A serine sits in a glycine-rich loop near the end of our target, bacterial translation initiation factor eIF-2B, offering a hydroxyl group amid a stretch of exposed backbone.

Here is the target: MKAQEVIQRIAAMEVRGGSAIGRAAVQALALAVAEYDGRDHADLRARLERTGQELLRLTPVMATVASAARGATQLLEDRIAAGASLNDIKAAFETWARDESRRSEERLDRLAEYGANVIQDGATVMTHSLSDSVLRTLRAVARQRKSIQVIASESRPLFEGRRTLEAASELGFSSQLIPDAAMASRVKDATLALVGADAILPSGAFVNKTGTCLLALAADRFGVPLYVAAETTKVDPRTIEGHPPILGERSPEELIRGWTLPRGVTVWNRFFELTPGELVEAYITEAGLVGPGSIGVFRQMGAHT

And here is our starting minibinder: MSEKSKILLKLLKFLHEIKIKYPKNGKKHPEKYKELRKIIFELEKIVFEELKKDIDIEELKEFIIEIFN

Here is the predicted structure of the unmutated complex.
Amino acid sequence: MKAQEVIQRIAAMEVRGGSAIGRAAVQALALAVAEYDGRDHADLRARLERTGQELLRLTPVMATVASAARGATQLLEDRIAAGASLNDIKAAFETWARDESRRSEERLDRLAEYGANVIQDGATVMTHSLSDSVLRTLRAVARQRKSIQVIASESRPLFEGRRTLEAASELGFSSQLIPDAAMASRVKDATLALVGADAILPSGAFVNKTGTCLLALAADRFGVPLYVAAETTKVDPRTIEGHPPILGERSPEELIRGWTLPRGVTVWNRFFELTPGELVEAYITEAGLVGPGSIGVFRQMGAHT
Amino acid sequence: MSEKSKILLKLLKFLHEIKIKYPKNGKKHPEKYKELRKIIFELEKIVFEELKKDIDIEELKEFIIEIFN
């Protein structure tokens, strides 16, 4: 597979979820280096930078993509400084991509075990959107031979909740689909709410699919704990002290498909939103459970405001 | 590590223990649960910021992981 093919899969939303997109970004960066057939380190650096910036432009919210781009730049600079040949650089990137993929899988496996330990047999788990960390947690619950009910919102406008429910059904869990607007009605019957994150601010707030804040507020209102399952690499070094991530607008067509928009009506369509850390019971990470007031300890070096 | 930081680590552990114990009653007392969680979150942030002034970030990670697990 070529680097541009991986990038196009990300752009087309064929790769879903912050962890999977992060792994794909690492793969794309390593492929860009492998495909380089020149002899000039400065030209290779420029190619790697273009690839990294394209990935960041496509997924500006994803903390894992930012981490991959920084890691790739650091690896290249370290190898050039050490006097590595082009072939040695290519080999280093191949190893880096393999190791990053393995470490990502290992982190998700550890996270999933901590997540499953929070979920008691007979629990009703309410979730929103689609997340690798949530799905892996559900698989770990099934491996522990626990029987749970899963309630998932549809997750308009792209219906990520359907994929979550397909996975829950395949695991043998009793499962229920609800419209997003019904989250407040149903959350009071849940034992806990469990969602993923695409980025975590050092302050404890997190970015996830639109609707997550509604679920969090409703859970808070009814005394239901909200857990956020996310690797520590989701703590975004780009967001410090009053500089929240840019959440971006998406195509109005996702909402209005087939509807003729009346005169004077505008569309506000955002895929991501920020949810306050005070609404989080705990972050479930590969390091274990972490309080939302302490999650900033995992912020990567080099982020300043 | 300063004596102040040792006390703050004990406080962080205590806040976590209170939070774990209270969820059993959260649905029975949702307004108290909301109030308690807000207070714990704000204290956790204050304690964390003070600890960062004295403890190296890599060392602090280890303490935080141990406290919450």
């Amino acid at each position: 597979m070529k680097a541009q093919e991986v990038i196009q899969r990300i752009a087309a939303m064929e790769v879903r979820g912050g962890s999977a997109i992060g792994r794909a970004a690492v793969q794309a960066l390593a492929l860009a280096v492998a495909e380089y057939d020149g002899r000039d380190h400065a030209d290779l650096r420029a190619r790697l930078e273009r690839t990294g910036q394209e990935l960041l432009r496509l997924t500006p919210v994803m903390a894992t993509v930012a981490s991959a781009a920084r890691g790739a730049t650091q690896l290249l600079e370290d190898r050039i400084a050490a006097g590595a040949s082009l072939n040695d650089i290519k080999a280093a990137f191949e190893t880096w991509a393999r190791d990053e993929s393995r470490r990502s899988e290992e982190r998700l496996d550890r996270l999933a075990e901590y997540g499953a330990n929070v979920i008691q047999d007979g629990a009703t788990v309410m979730t929103h959107s689609l997340s690798d960390s949530v799905l892996r947690t559900l698989r770990a619950v099934a491996r522990q031979r626990k029987s749970i009910q899963v309630i998932a919102s549809e997750s308009r406008p792209l219906f990520e909740g359907r994929r979550t429910l397909e996975a829950a059904s395949e695991l043998g869990f009793s499962s229920q689909l609800i419209p997003d607007a019904a989250m407040a009605s149903r959350v009071k019957d849940a034992t806990l709410a469990l969602v993923g994150a695409d980025a975590i601010l050092p302050s404890g707030a997190f970015v996830n699919k639109t609707g997550t804040c509604l679920l969090a507020l409703a859970a808070d209102r009814f005394g239901v704990p909200l857990y956020v399952a996310a690797e520590t690499t989701k703590v975004d070094p780009r967001t410090i002290e009053g500089h929240p991530p840019i959440l971006g607008e998406r195509s109005p067509e996702e909402l209005i498909r087939g509807w003729t928009l009346p005169r004077g009506v505008t569309v506000w369509n955002r895929f991501f939103e920020l949810t306050p850390g005070e609404l989080v019971e705990a972050y479930i990470t590969e390091a274990g459970l972490v309080g939302p007031g302490s999650i900033g300890v995992f912020r990567q070096m080099g982020a300043h405001t | 590590m300063s004596e102040k930081s040792k006390i703050l680590l004990k406080l962080l552990k205590f806040l976590h223990e209170i939070k774990i114990k209270y969820p059993k009653n959260g649905k029975k007392h949702p307004e108290k649960y909301k109030e308690l969680r807000k207070i714990i979150f704000e204290l956790e942030k204050i304690v964390f910021e003070e600890l960062k002034k004295d403890i190296d970030i890599e060392e602090l990670k280890e303490f935080i992981i141990e406290i919450f697990n």

That serine is the target's S294. The binder has three helices and 69 residues, so any higher residue number belongs to the target. Its second and third helices lie across the serine's loop, while its first and second reach the region around G223 and E281. All structures and binding effects here come from computation rather than measurement.

## Mutant 1: positions 33 and 61

We begin with Y33->W and K61->I, a pair predicted to be damaging. On helix 2, tyrosine rests against the target's G223 and hydrogen-bonds to E281, whereas tryptophan only grazes them. On helix 3, isoleucine keeps lysine's contacts with V297 and F298 and adds M301, but nearby I65 loses F298. The missing hydrogen bond may matter, though we cannot separate the swaps.

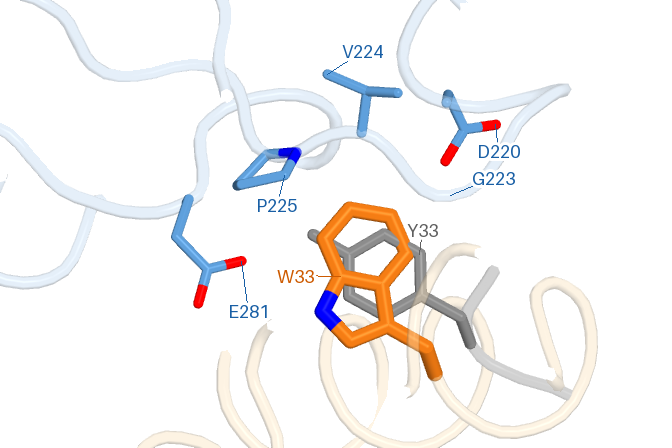
Y33->W, with the old side chain gray, the new one orange, and target residues including G223 and E281 blue. Each close-up shows one of several predicted models, with close polar atoms joined by dashes; a bond that most other predictions lack is treated as absent in the text.

## Mutant 2: positions 26, 37 and 44

Back on the starting design, G26->S, R37->K and E44->Q are predicted to be severely damaging. Two marginal positions gain partners: serine hydrogen-bonds to the target's G223 backbone, and lysine forms a salt bridge with D220. But glutamine merely touches G293, giving up glutamate's hydrogen bonds to G293 and S294. That loss plausibly outweighs the gains.

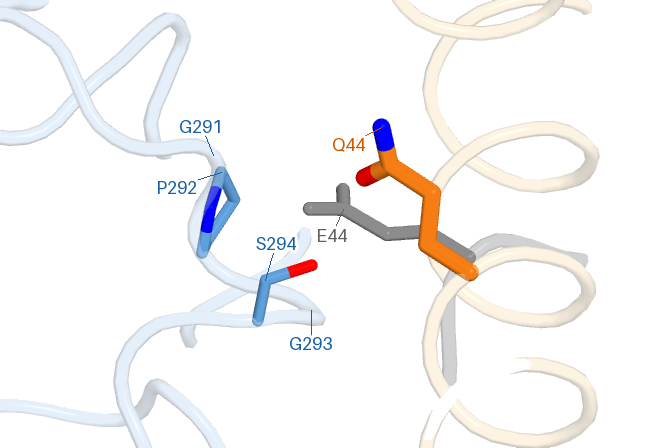
E44->Q beside the target loop from G291 to S294.

## Mutant 3: position 41

The single swap F41->L is predicted to be very damaging. From helix 2, phenylalanine spans the target's G277, E278, P292 and G293. Leucine reaches neither glycine, and the binder's E44 also loses its hold on G293. Glycine leaves backbone accessible, and a flat ring probably covers that surface better than a branched chain.

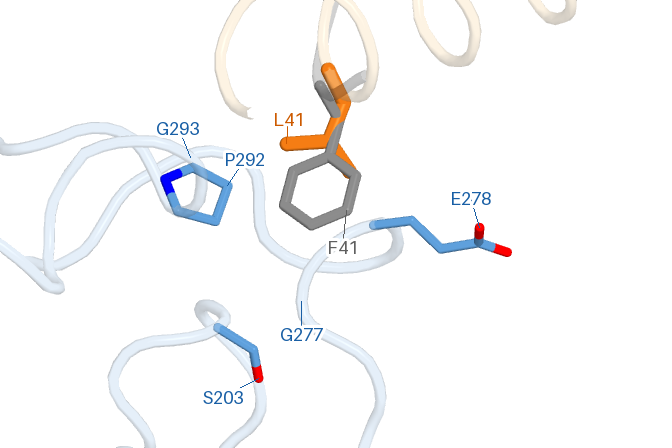
F41->L among target residues G277, E278, P292 and G293.

## Mutant 4: position 16

Next comes H16->W, which is predicted to be advantageous. Histidine, on helix 1, has no lasting contact with the target. Tryptophan reaches A282 and L289, so its larger ring likely helps by burying more nonpolar surface. This mutant becomes our working design, the one we build on and compare against.

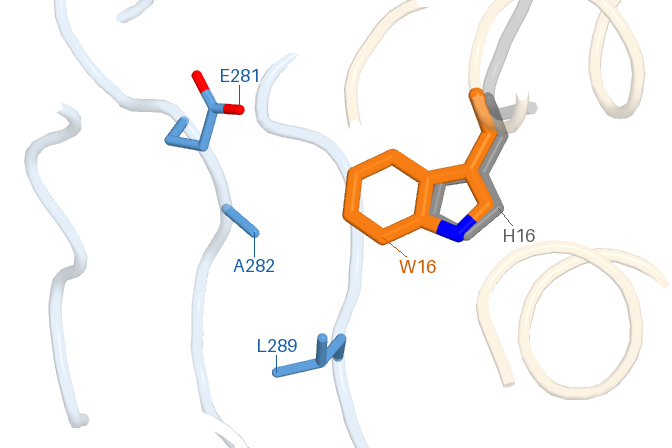
H16->W near the target's E281, A282 and L289.

## Mutant 5: positions 12 and 44

Combining L12->I with E44->H is predicted to be strongly damaging. On helix 1, position 12 loses only a glancing contact with the target's S294. Histidine at 44, however, drops glutamate's whole network with that loop, and the binder's F48 slips off G296. Position 44 is the likelier cause, and we keep neither swap.

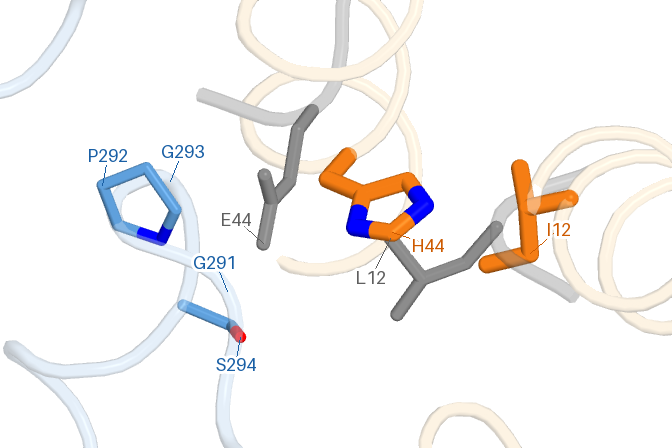
E44->H and L12->I with target residues G291 through S294.

## Mutant 6: positions 12 and 68

Now take L12->Y and F68->Y, together predicted to be highly damaging. Y12 loses leucine's faint touch on the target's S294. On helix 3, Y68 still lies along L289, V290 and G291, and now hydrogen-bonds to S294. Elsewhere some contacts form, but W16 loses L289, P30 loses F222 and Y33 loses G223. Those scattered losses may contribute, though they don't clearly explain so large a drop.

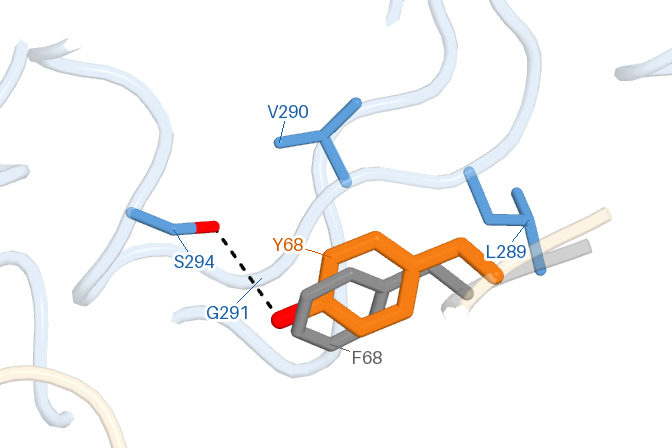
F68->Y alongside the target's L289, V290, G291 and S294.

## Mutant 7: positions 33 and 37

Y33->W with R37->K is predicted to be tolerated, with essentially no change. Tryptophan stays against the target's G223 but forfeits the hydrogen bond to E281, and K27 loses V224. Lysine at 37 pairs with D220, where arginine only brushed E281. Gain and loss may cancel, and the working design stays as it is.

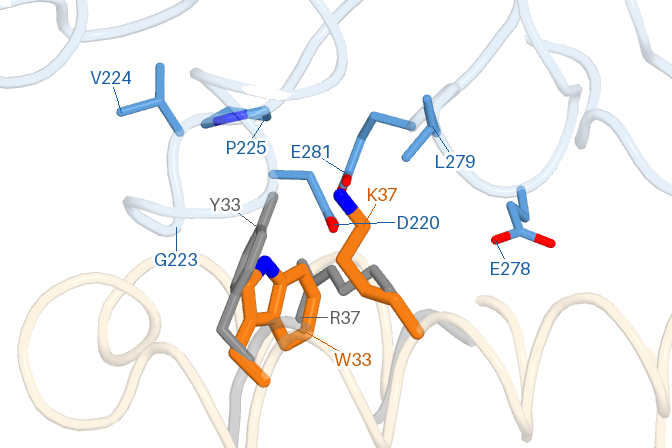
R37->K and Y33->W near target residues D220, G223 and E281.

## Mutant 8: position 41

On its own, F41->T is predicted to be severely damaging. Small, polar threonine retains the target's E278 but lets go of G277, P292 and G293. Leucine also fell short here, which suggests that this spot needs the breadth of a ring as well as hydrophobicity.

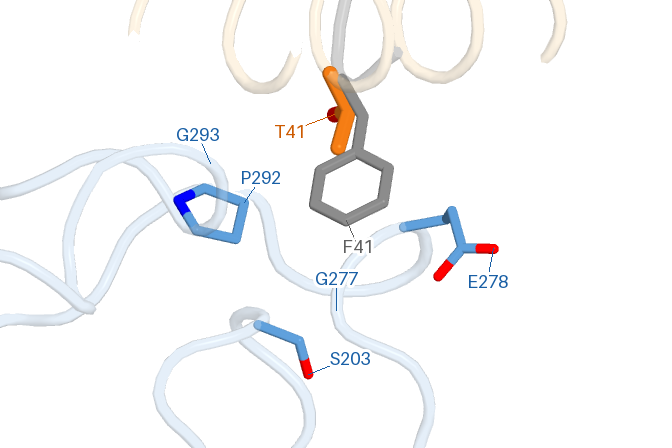
F41->T facing the target's G277, E278, P292 and G293.

## Mutant 9: position 44

Reversing a charge with E44->R is predicted to be very damaging. Glutamate hydrogen-bonds to the target's backbone at G293 and S294 and to the serine side chain, while arginine finds no stable partner. This time the position is isolated. A likely explanation is that a carboxylate accepts bonds from backbone amides and a hydroxyl in a way that arginine, histidine and glutamine cannot match.

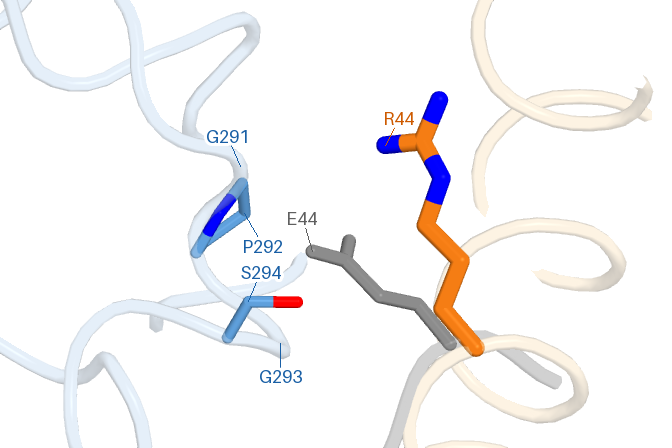
E44->R at the target loop containing G293 and S294.

## Mutant 10: position 26

G26->M is predicted to be tolerated, leaving things about level. Glycine, on helix 1, only skims the target's F222 and G223. Methionine reaches P225, but the binder's K27 loses V224 and its P30 loses F222. It looks like an even trade, and we don't carry it forward.

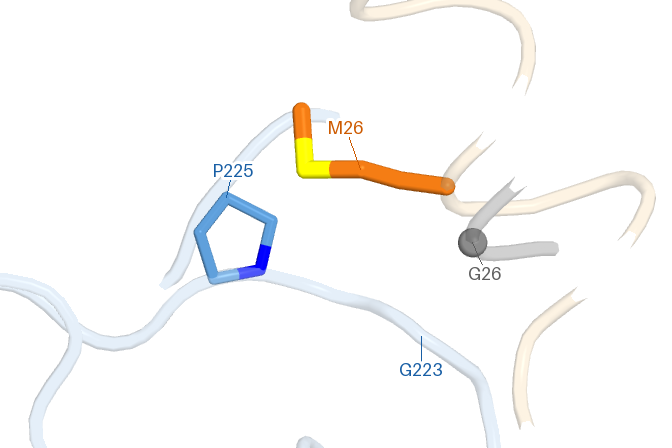
G26->M next to target residues G223 and P225.

## Mutant 11: positions 34, 38 and 64

Together, K34->R, K38->H and I64->L are predicted to be advantageous. On helix 2, arginine keeps lysine's contact with the target's D220, though it approaches the like-charged R221, and position 38 remains at the fringe of E278. On helix 3, leucine holds V297 but leaves S294.

Elsewhere, W16 trades A282 for G291, E44 settles against S294, K45 meets G293, and F68 loses S294. The binder may sit better on the loop, but the contacts single out no cause. All three swaps enter the working design.

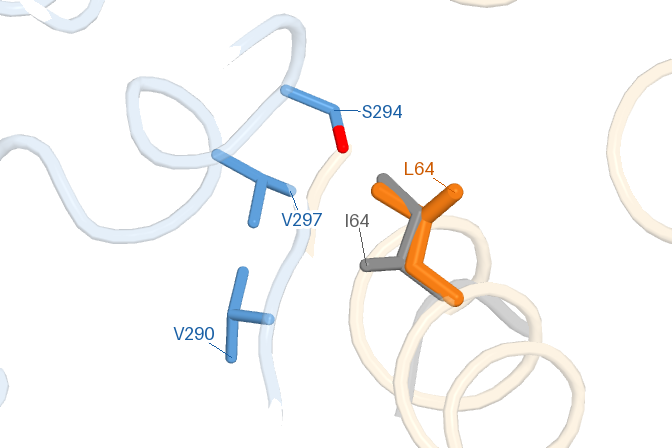
I64->L with the target's V290, S294 and V297.

## Mutant 12: positions 48, 64 and 69

The combination F48->Q, L64->F and N69->L is predicted to be strongly damaging. Glutamine, on helix 2, gains hydrogen bonds to the target's backbone at G296 and V297 but lacks the ring's contact with S294. F64 adds F298. At the binder's tip, leucine moves to Y114, abandoning asparagine's bond to the L289 backbone.

Despite other gains, E44 loses its bond to the S294 backbone, and R37 loses the salt bridge it now makes with D220 in the working design. The new contacts apparently cannot replace these polar anchors.

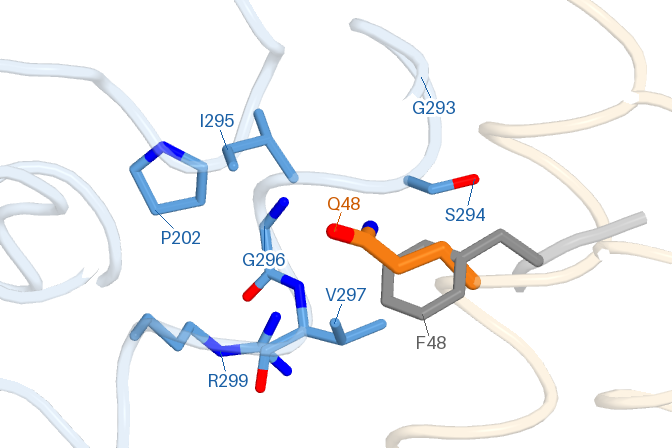
F48->Q near target residues S294, G296 and V297.

## Mutant 13: positions 23 and 37

Pairing P23->A with R37->K is predicted to be advantageous. Proline makes no sustained target contact, whereas alanine meets P225 and may also suit helix 1 better. Lysine preserves the D220 salt bridge and adds L279. Nearby, Y33 gains P225 and R34 hydrogen-bonds to the R221 backbone. Neither swap is tested alone, so they share the credit, and both join the working design.

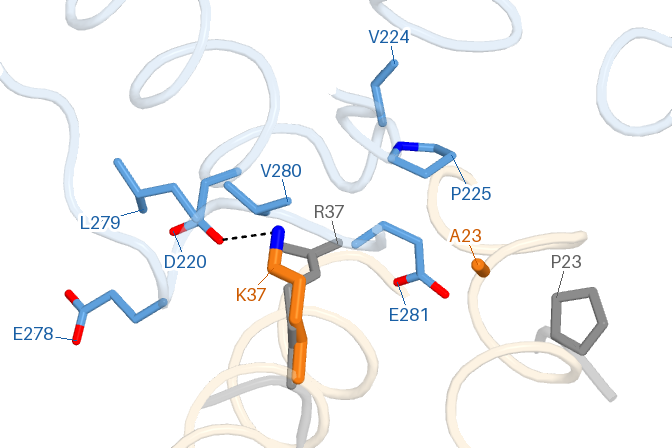
R37->K and P23->A around the target's D220, P225 and L279.

## Mutant 14: positions 23, 27 and 68

A23->F, K27->Q and F68->E are predicted to be highly damaging as a group. Phenylalanine loses alanine's contact with the target's P225, and Y33 loses that partner too. Glutamine keeps lysine's bond to the K188 backbone but not to A190. E68 still touches V290 but replaces ring packing at G291 with a backbone hydrogen bond, while E44 loosens its hold on S294. Any of these could contribute.

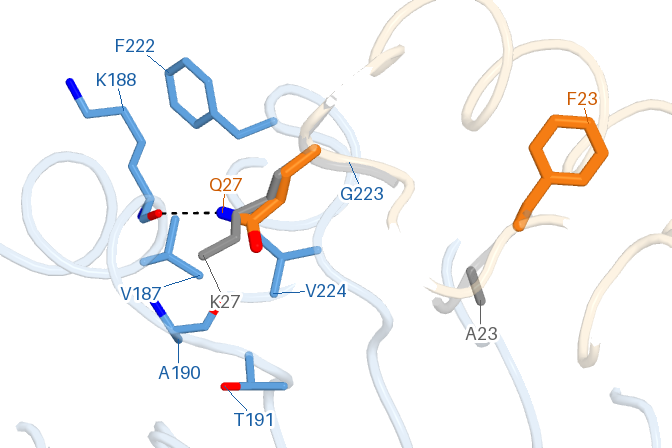
K27->Q and A23->F with target residues K188, A190, G223 and V224.

## The resulting design

The best design is mutant 13, carrying H16->W, P23->A, K34->R, R37->K, K38->H and I64->L. It is predicted to be far better than the start, with a confidently modelled interface.

Its sequence is: MSEKSKILLKLLKFLWEIKIKYAKNGKKHPEKYRELKHIIFELEKIVFEELKKDIDIEELKEFLIEIFN

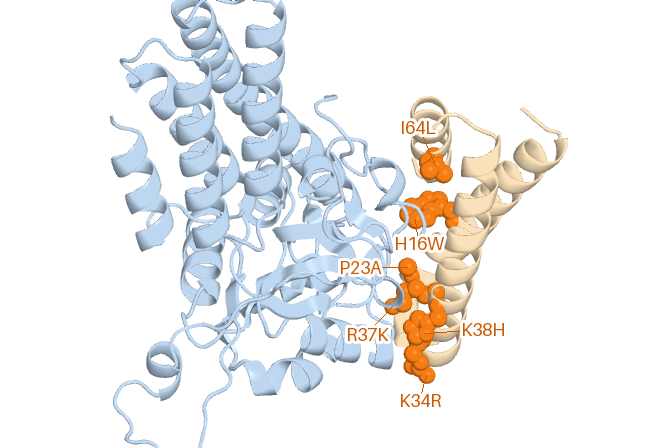
The whole complex, with the target pale blue, the binder pale orange, and side chains that differ from the start as orange spheres.

So what does this target want? The predictions favor glutamate at binder position 44, bonded to the target's G293 and S294, and phenylalanine at 41, spanning G277, E278, P292 and G293. They also favor tryptophan at 16, reaching A282 and L289. Single swaps support each of these choices.

The remaining evidence comes from combinations and is less certain. It favors phenylalanines at 48 and 68 and leucine at 64 along the target's V290 to V297 stretch, a small residue at 23 against P225, and lysine at 37 opposite D220. The binder's K27, Y33 and N69 supply further hydrogen bonds.

The predictions argue against shrinking the ring at 41, replacing the carboxylate at 44, or adding contacts at the expense of existing anchors. Above all, they favor flat rings on the target's glycine-rich surface, arranged around a glutamate that holds its serine.